Nanobody substitutions against a DUF6894 domain-containing protein

The target was a DUF6894 domain-containing protein from Alphaproteobacteria.

Target sequence: MPTFYFHVRDGDRMVEDPDGAELPDLAAARDKAATAVRQAVSRPLSAGRDLGRRRFEIADERGRLLAEVTFRDVFSLR

Starting nanobody, numbered sequentially along the chain: QVQLQESGGGLVQAGGSLRLSCAASRSLDDFHRVNWYRQPPGMQRELVATINSDGYTTYADSVKGRFTISRDRARNTVYLQMNSLKPEDTGVYYCNARGIDVGGLRRLDYWGQGTQVTVSS

The two are predicted to dock like this:
Amino acid sequence: MPTFYFHVRDGDRMVEDPDGAELPDLAAARDKAATAVRQAVSRPLSAGRDLGRRRFEIADERGRLLAEVTFRDVFSLR
Amino acid sequence: QVQLQESGGGLVQAGGSLRLSCAASRSLDDFHRVNWYRQPPGMQRELVATINSDGYTTYADSVKGRFTISRDRARNTVYLQMNSLKPEDTGVYYCNARGIDVGGLRRLDYWGQGTQVTVSS
Repeated sequence: MPTFYFHVRDGDRMVEDPDGAELPDLAAARDKAATAVRQAVSRPLSAGRDLGRRRFEIADERGRLLAEVTFRDVFSLR
Repeated sequence: QVQLQESGGGLVQAGGSLRLSCAASRSLDDFHRVNWYRQPPGMQRELVATINSDGYTTYADSVKGRFTISRDRARNTVYLQMNSLKPEDTGVYYCNARGIDVGGLRRLDYWGQGTQVTVSS
């Protein structure tokens, strides 16, 4: 299975995912990112934090950007 | 903080088996991966096995087919079953949990204290 890396960006700040996750395809990677967003905004320790401008940058093993999942967009999806 | 406690190490003859445990002080579901590393005498620490949050596992070539990593969510524990042990498997075995705190925008990287495994001829 291919490996996807889930970097988190907020403006000029970025936290790189050093390990990645082995998933069957990009659709699965997008779903994993959306789930992680929903979990992060549900945590009590997130009170007072504006997470909406953050995004996952999903990359391959070579660092190529494959997809973005913006946190605010996840709040808007059904 | 997260506390990781390894146990199950010891002295065993070649061909024998051991089961290592890594017990966590909070849910291991908070992490993207849990790894077992080992440090042979006088050598650098090396990755042995990985289990990710979705249950997918990978192994170093030197242990493939002999070692099995698994997770017990109810006990908040990750195991390393080590079969057909060889003297080359001797070392200190470390549990490592990794992830990203998305809300805090920081990496998570926790290590246990290690457990000694000695395989004699």

All structures and binding effects described here were predicted by computer, not measured.

Design 1. The predicted effect of R33I, R98K and I100A was weaker binding than the baseline, meaning the best design so far, here the starting nanobody. Binder R33 had hydrogen-bonded to the backbone of target D19 and G20, R98 had formed a salt bridge with target D19, and I100 had rested on target V15 and D17. Isoleucine has no hydrogen-bonding side chain and alanine covers little surface, but with no reliable pose, the cause remained uncertain.

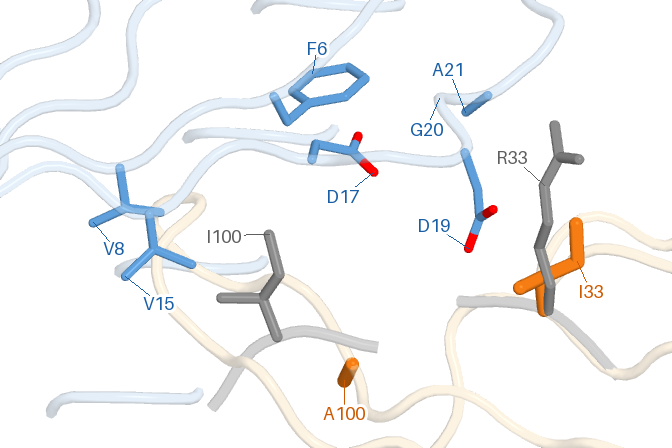
I100A and R33I laid onto the earlier pose near target V15, D17 and D19, with old side chains in gray, new ones in orange and target residues in blue. The close-ups each come from a single predicted structure, whose polar contacts are dashed; some don't hold up in repeat predictions, and the text doesn't count them.

Design 2. For the R33F, V102L, G104E and L105F variant, predicted affinity fell. In the baseline, binder V102 sat against target A40, F56 and F71, L105 lay on target V8, R13 and V15, and G104 only grazed the target. Both hydrophobic positions grew while R33 lost its charge. The variant could not be placed with confidence, and no single substitution could be blamed.

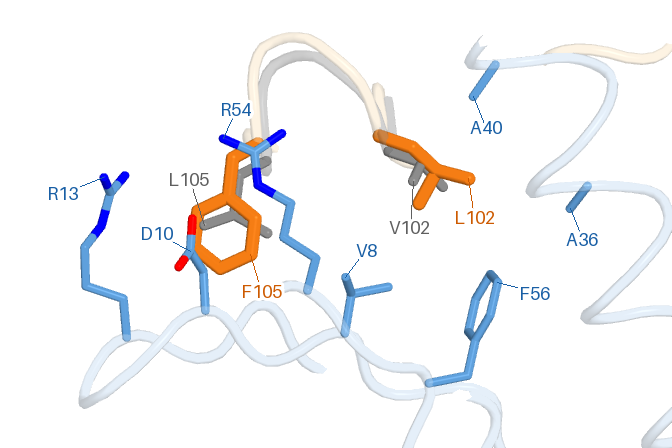
L105F and V102L with target V8, R13, A40 and F56.

Design 3. With V102N, G104S and L105I, the computed call was weakened binding. Asparagine put a polar amide where binder V102 had met the target's phenylalanines, and isoleucine moved the branch point of L105 nearer the backbone. Either might have spoiled the hydrophobic fit, although the pose was too uncertain to tell.

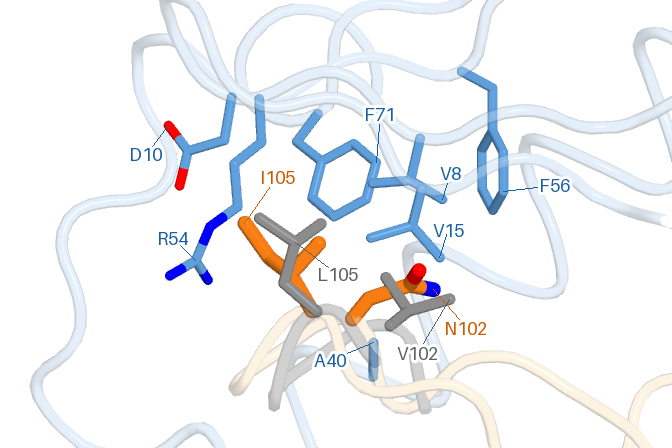
V102N and L105I with target V8, V15, F56 and F71.

Design 4. Relative to the baseline, R33H, D54N, L105A and R107K probably bound worse in the model. Binder D54 had paired with target K32, and R107 had hydrogen-bonded to the backbone of target E16. The substitutions neutralized that aspartate, shortened two arginines and removed most of L105's side chain. No dependable complex emerged to separate these effects.

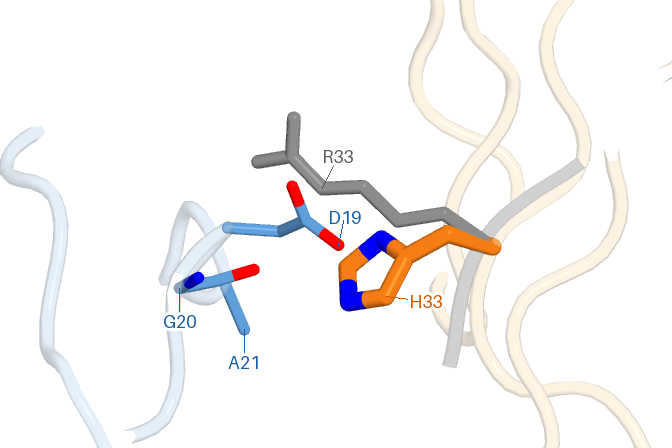
R33H laid onto the earlier pose beside target D19, G20 and A21.

Design 5. Taken as a whole, R33K, T58I and G103T gave a variant expected to bind less tightly. Binder T58 had only brushed target E22, whereas the backbone of G103 had hydrogen-bonded to target R49 and R54. Lysine kept the charge at 33 but offered fewer hydrogen-bond donors. Without a trustworthy pose, the contacts did not explain the loss.

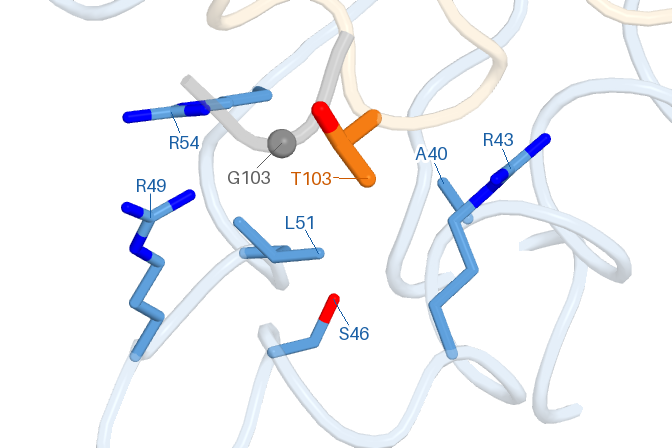
G103T laid onto the earlier pose among target A40, R43, S46, R49 and R54.

Design 6. R33N with R107N was worth a look because it impaired predicted binding. Both binder arginines had reached the backbone of the target's acidic stretch from E16 to G20. Asparagine can also donate hydrogen bonds, but it is short and neutral, so lost reach or charge was a plausible cause. The new arrangement was unresolved.

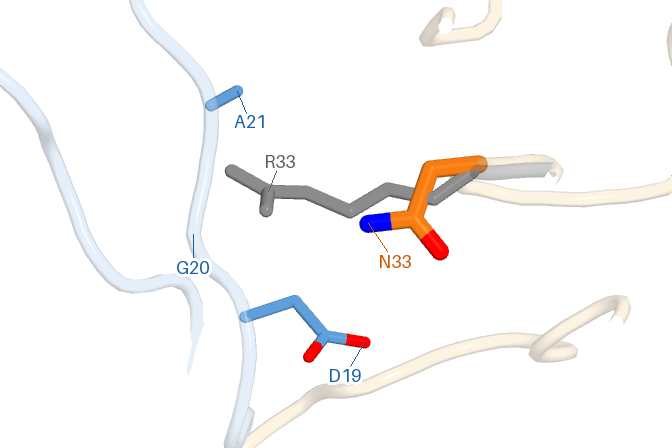
R33N laid onto the earlier pose beside target D19, G20 and A21.

Design 7. The expected effect of I100F and L105Y was that binding got weaker. Binder I100 and L105 had both leaned on target V15, which lies in a strand. Two aromatic rings may have been too bulky there, though the model found no convincing placement to confirm it.

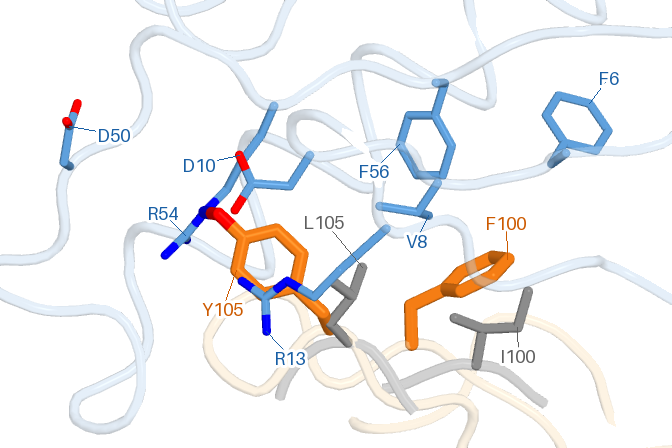
L105Y and I100F with target F6, V8, R13 and F56.

Design 8. For Y56S with R106L, modelled affinity dropped. Binder Y56, in CDR2, had covered target M1 and E22, while R106 had made only slight contact with target V15. Serine gave up the ring's surface and leucine removed a positive charge. The binding mode became uncertain, leaving either as a possible cause.

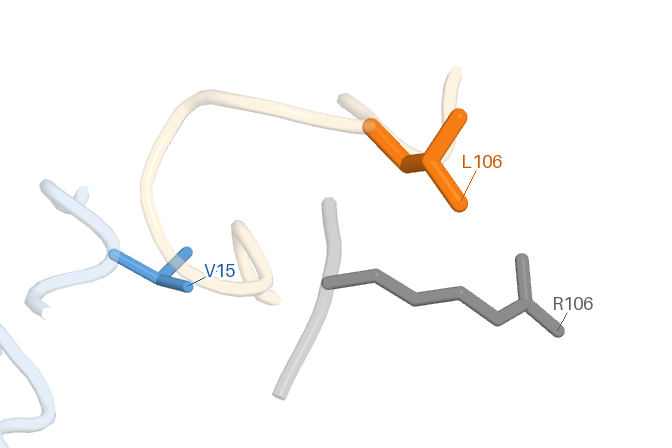
R106L laid onto the earlier pose beside target V15.

Design 9. On V102Y, L105W and R107N, the predicted verdict was weaker binding. Large rings replaced the compact binder side chains facing target F56, F71 and V8, and the arginine that had reached target E16 was shortened. Crowding in CDR3 was conceivable, but there was no reliable structure to check.

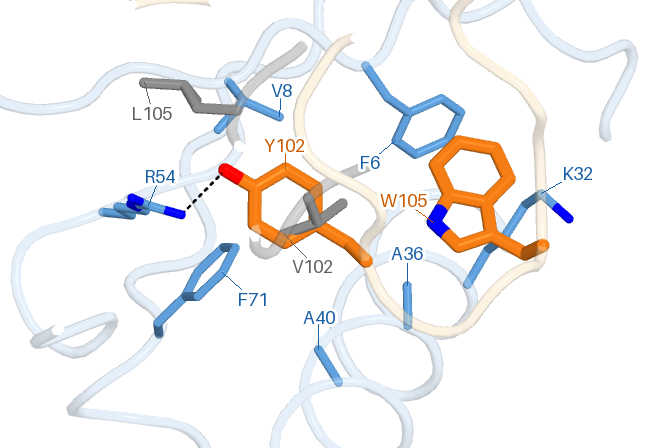
V102Y and L105W with target V8, A36, A40 and F71.

Design 10. Compared with the baseline, R26Q, Y56M and R98Y were predicted to bind worse. Glutamine removed a binder positive charge close to target R43, which in principle should have eased repulsion. However, the ring at 56 and the arginine paired with target D19 went too, and the variant had no well-defined pose.

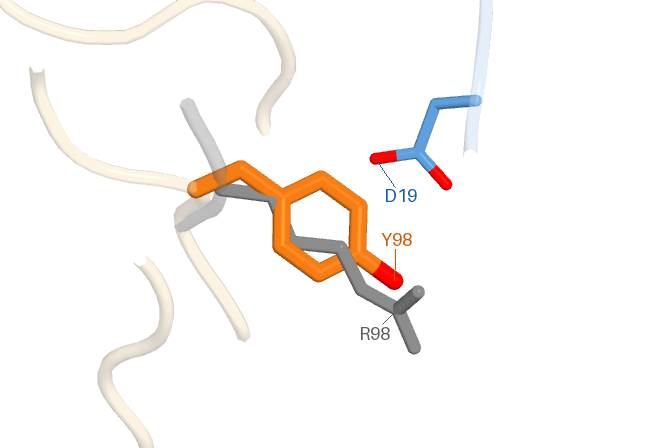
R98Y laid onto the earlier pose beside target D19.

Design 11. Taken together, D30W, D54Y and G104R gave a variant expected to bind about as tightly as the baseline, which was retained. The binder's salt bridges from D30 to target R43 and from D54 to target K32 disappeared. W30 hardly reached the target, R104 sat near the like charge of target R49, and V102 left target A40. Y54 settled on target L23 and P24, which perhaps compensated. Neither salt bridge appeared indispensable.

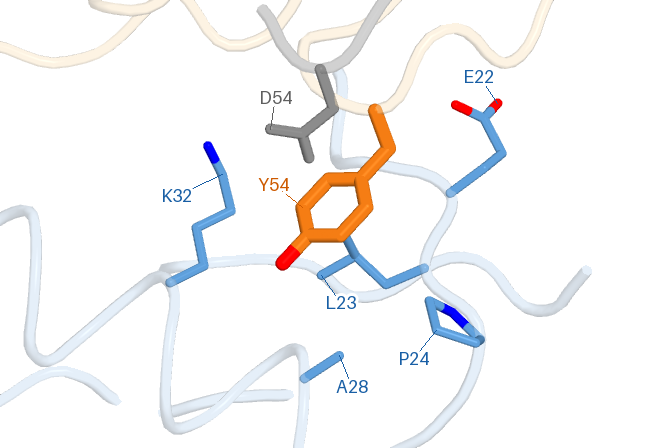
D54Y with target E22, L23, P24 and K32.

Design 12. R26P, R33Y, V102Y and G103A deserved a look because they left predicted binding about level, so the baseline stood. Binder P26 had no lasting target contact, which ended the like-charge approach to target R43. Y33 lay on target D19 without the old hydrogen bonds, and Y102 contacted target V8, A36 and F56. Positions 102 and 103 kept their backbone hydrogen bonds, and G104 gained one to target R13. A ring at 102 could thus be accommodated, so its size alone probably did not explain design 9.

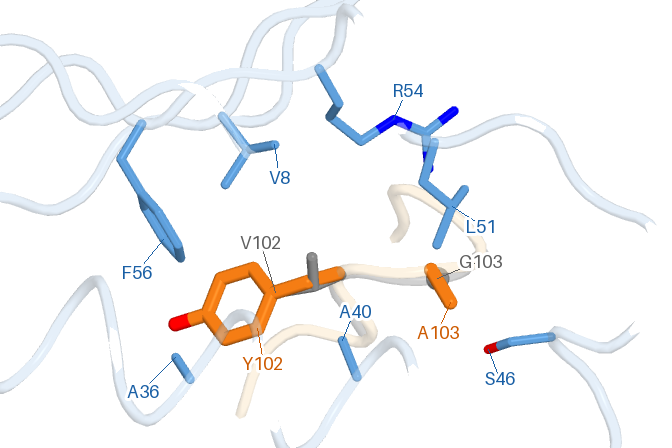
V102Y and G103A with target V8, A36, A40, R54 and F56.

Design 13. The predicted effect of D54V, G103V and G104E was stronger binding, and this became the baseline. Binder V103 kept glycine's backbone hydrogen bonds and added packing against target A40, R43, L45, S46 and R49. E104 lay on target L45, and V54 exchanged the salt bridge to target K32 for contact with target L23. Elsewhere, binder D101 replaced D30 as the partner of target R43, H32 met target D17, and V102 lost target A40. Filling the space beside 103 was an attractive explanation, although no substitution was isolated.

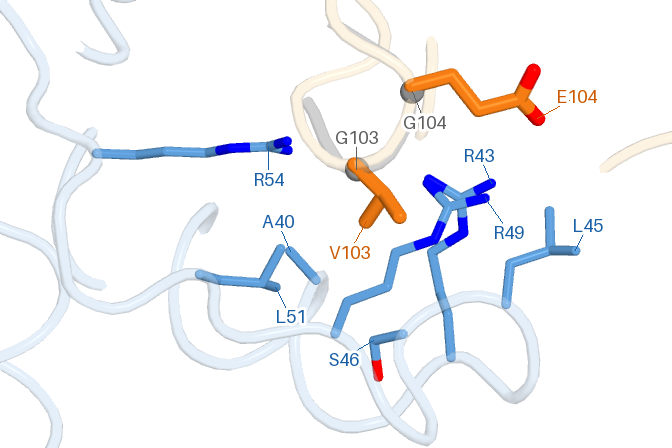
G103V and G104E with target A40, R43, L45, S46, R49 and R54.

Design 14. For Y56Q, D101Y and L105W, computed affinity fell sharply. Tyrosine could not reproduce binder D101's salt bridge to target R43, glutamine removed the ring lying on target E22, and tryptophan enlarged a side chain lodged among target V8, R13, V15 and R54. No credible pose remained. Every replacement of L105 had accompanied a loss, though always alongside other substitutions.

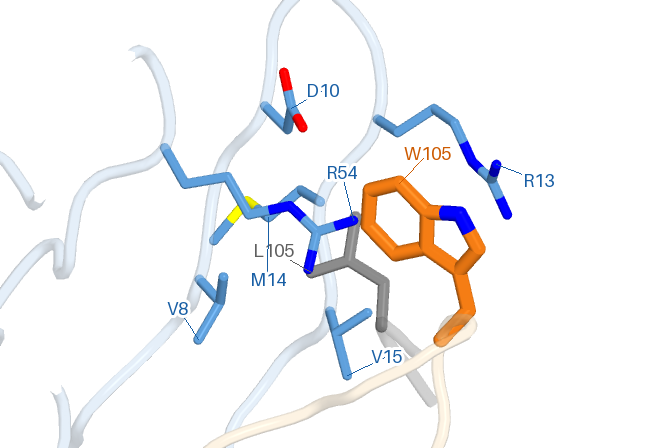
L105W with target V8, D10, R13, V15 and R54.

Design 15. With F31N and V102L, the predicted call was improved binding, and both were carried forward. Binder L102 retained target F56 and F71 and extended to target V8, A36 and A40, suggesting that leucine filled this hydrophobic site better than valine. F31 had made no stable contact, and N31 only skimmed target K32 and A36. Binder V54 gained target K32, Y56 shifted from target E22 to L23 and P24, and H32 left target D17. V102L had also been in design 2, so its outcome evidently depended on the accompanying residues.

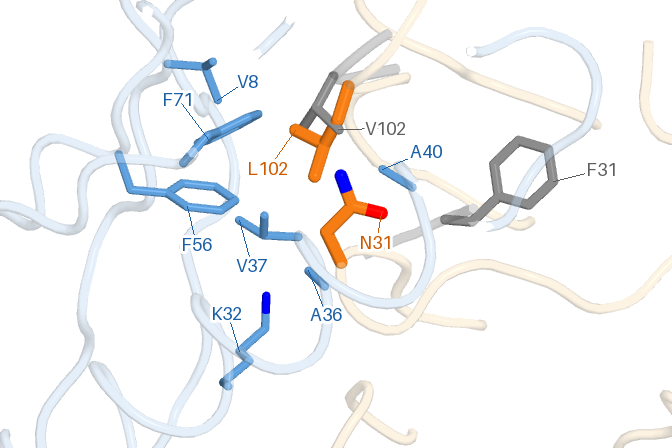
V102L and F31N with target V8, K32, A36, A40, F56 and F71.

Design 16. Relative to the baseline, D30N, R33K and R98E probably bound far worse in the model. Binder N30 stayed on the target helix, with its backbone hydrogen bond moving from target K32 to Q39, and K33 formed a salt bridge with target D19. However, E98 placed a negative charge beside that same aspartate, where R98 had attracted it. This reversal seemed the likeliest culprit, though it was not tested alone.

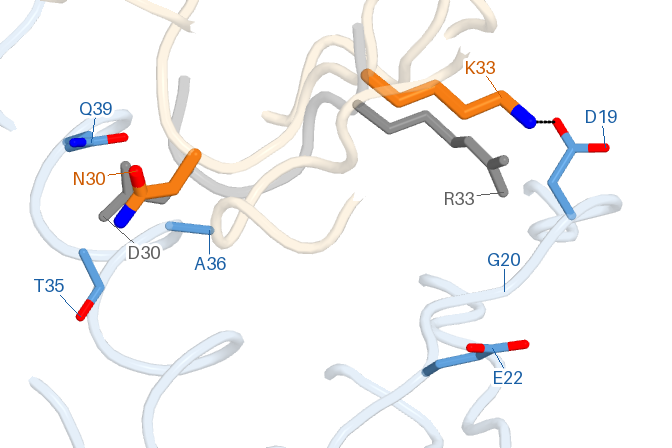
D30N and R33K with target D19, G20, T35, A36 and Q39.

Design 17. On their own, D30G and Y56R gave a variant expected to bind less tightly. Binder G30 lost the packing on target T35, A36 and Q39 and the backbone hydrogen bond to target K32. R56 traded contact with target M1, L23 and P24 for a salt bridge to target E22. Binder D29 moved onto target R43, while N52 lost a hydrogen bond to the backbone of target E22. The gains apparently did not cover the losses here.

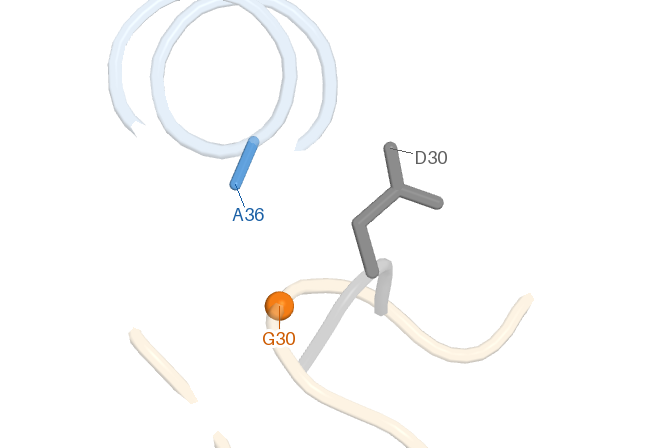
D30G beside target A36, with the old binder laid onto the new pose.

Design 18. V103W with R106P merited a look because it severely impaired predicted binding. Binder V103 had been nestled among target A40, R43, L45, S46 and R49, where tryptophan may not have fitted. R106 had little target contact, but proline restricts the backbone and could have distorted CDR3. The pose was too doubtful to distinguish these possibilities.

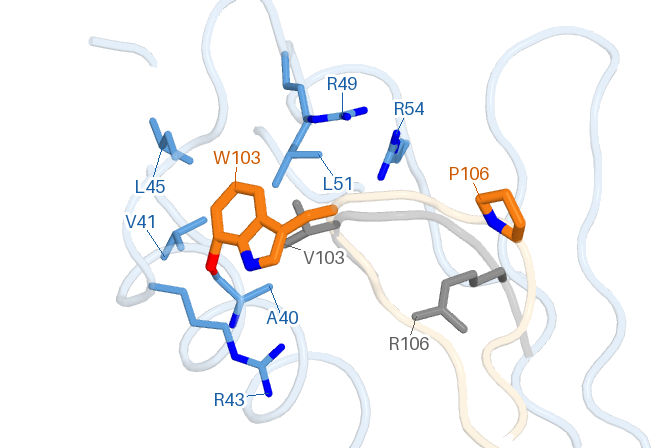
V103W and R106P with target A40, R43, L45, R49 and R54.

Design 19. The computed effect of D30G, Y56R, R106G and R107Y was much stronger binding, and all were kept. Binder G30 again made little contact, and R56 again paired with target E22. Y107 preserved the hydrogen bond to the backbone of target E16 and lay on target V15 instead of P18, while G106 remained peripheral. Binder R26 gained contact with target R43, D29 with A40, and N31 a hydrogen bond to D17. At target D19, binder R33's packing and R98's salt bridge were lost. Only R106G and R107Y distinguished this from design 17, so that pair made the difference, perhaps through a more flexible loop seating the tyrosine on V15.

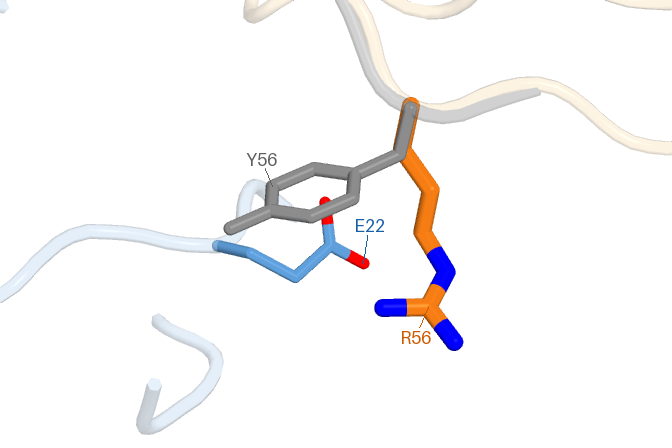
Y56R beside target E22, with the old binder laid onto the new pose.

Design 19 was the best overall, with a confidently modelled interface and far stronger predicted binding than the start. It combined D54V, G103V and G104E from design 13, F31N and V102L from design 15, and its own D30G, Y56R, R106G and R107Y.

Final sequence: QVQLQESGGGLVQAGGSLRLSCAASRSLDGNHRVNWYRQPPGMQRELVATINSVGRTTYADSVKGRFTISRDRARNTVYLQMNSLKPEDTGVYYCNARGIDLVELGYLDYWGQGTQVTVSS

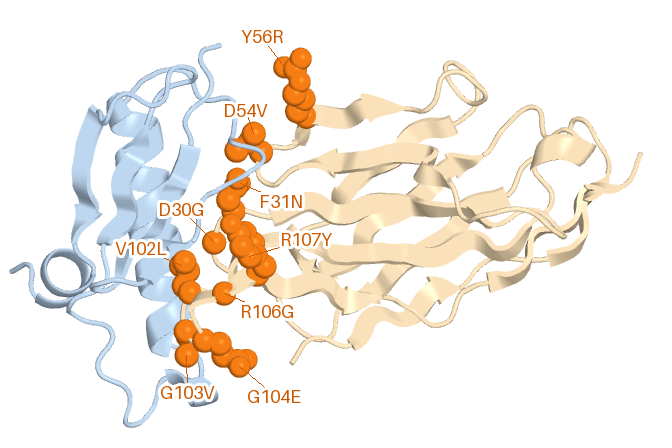
The whole final complex, with the target in pale blue, the binder in pale orange and side chains that differ from the start as orange spheres.

The predictions favored an interface carried by a largely hydrophobic CDR3. Leucine at 102 suited the site formed by target V8, A36, A40, F56 and F71, and valine at 103 fitted beside target L45, with the loop's backbone hydrogen-bonding to target R13, R49 and R54. Binder I100, L105 and Y107 covered target V15, with glycine preferred at 106 when paired with that tyrosine.

Around this core, the favored design matched the target's charges. Binder D29 and D101 faced target R43, while R33 and R56 faced target D19 and E22. Small polar residues at 31, 52 and 53 hydrogen-bonded to target D17, E22 and K32, and valine at 54 provided a nonpolar partner for target L23.

The predictions argued against an acidic residue at 98 near target D19, a small polar one at 102, tryptophan at 103, an aromatic at 101, and replacing I100 or L105. Each warning came from combined substitutions, and D30G with Y56R showed how the same changes could accompany a predicted loss in one background and a large gain in another.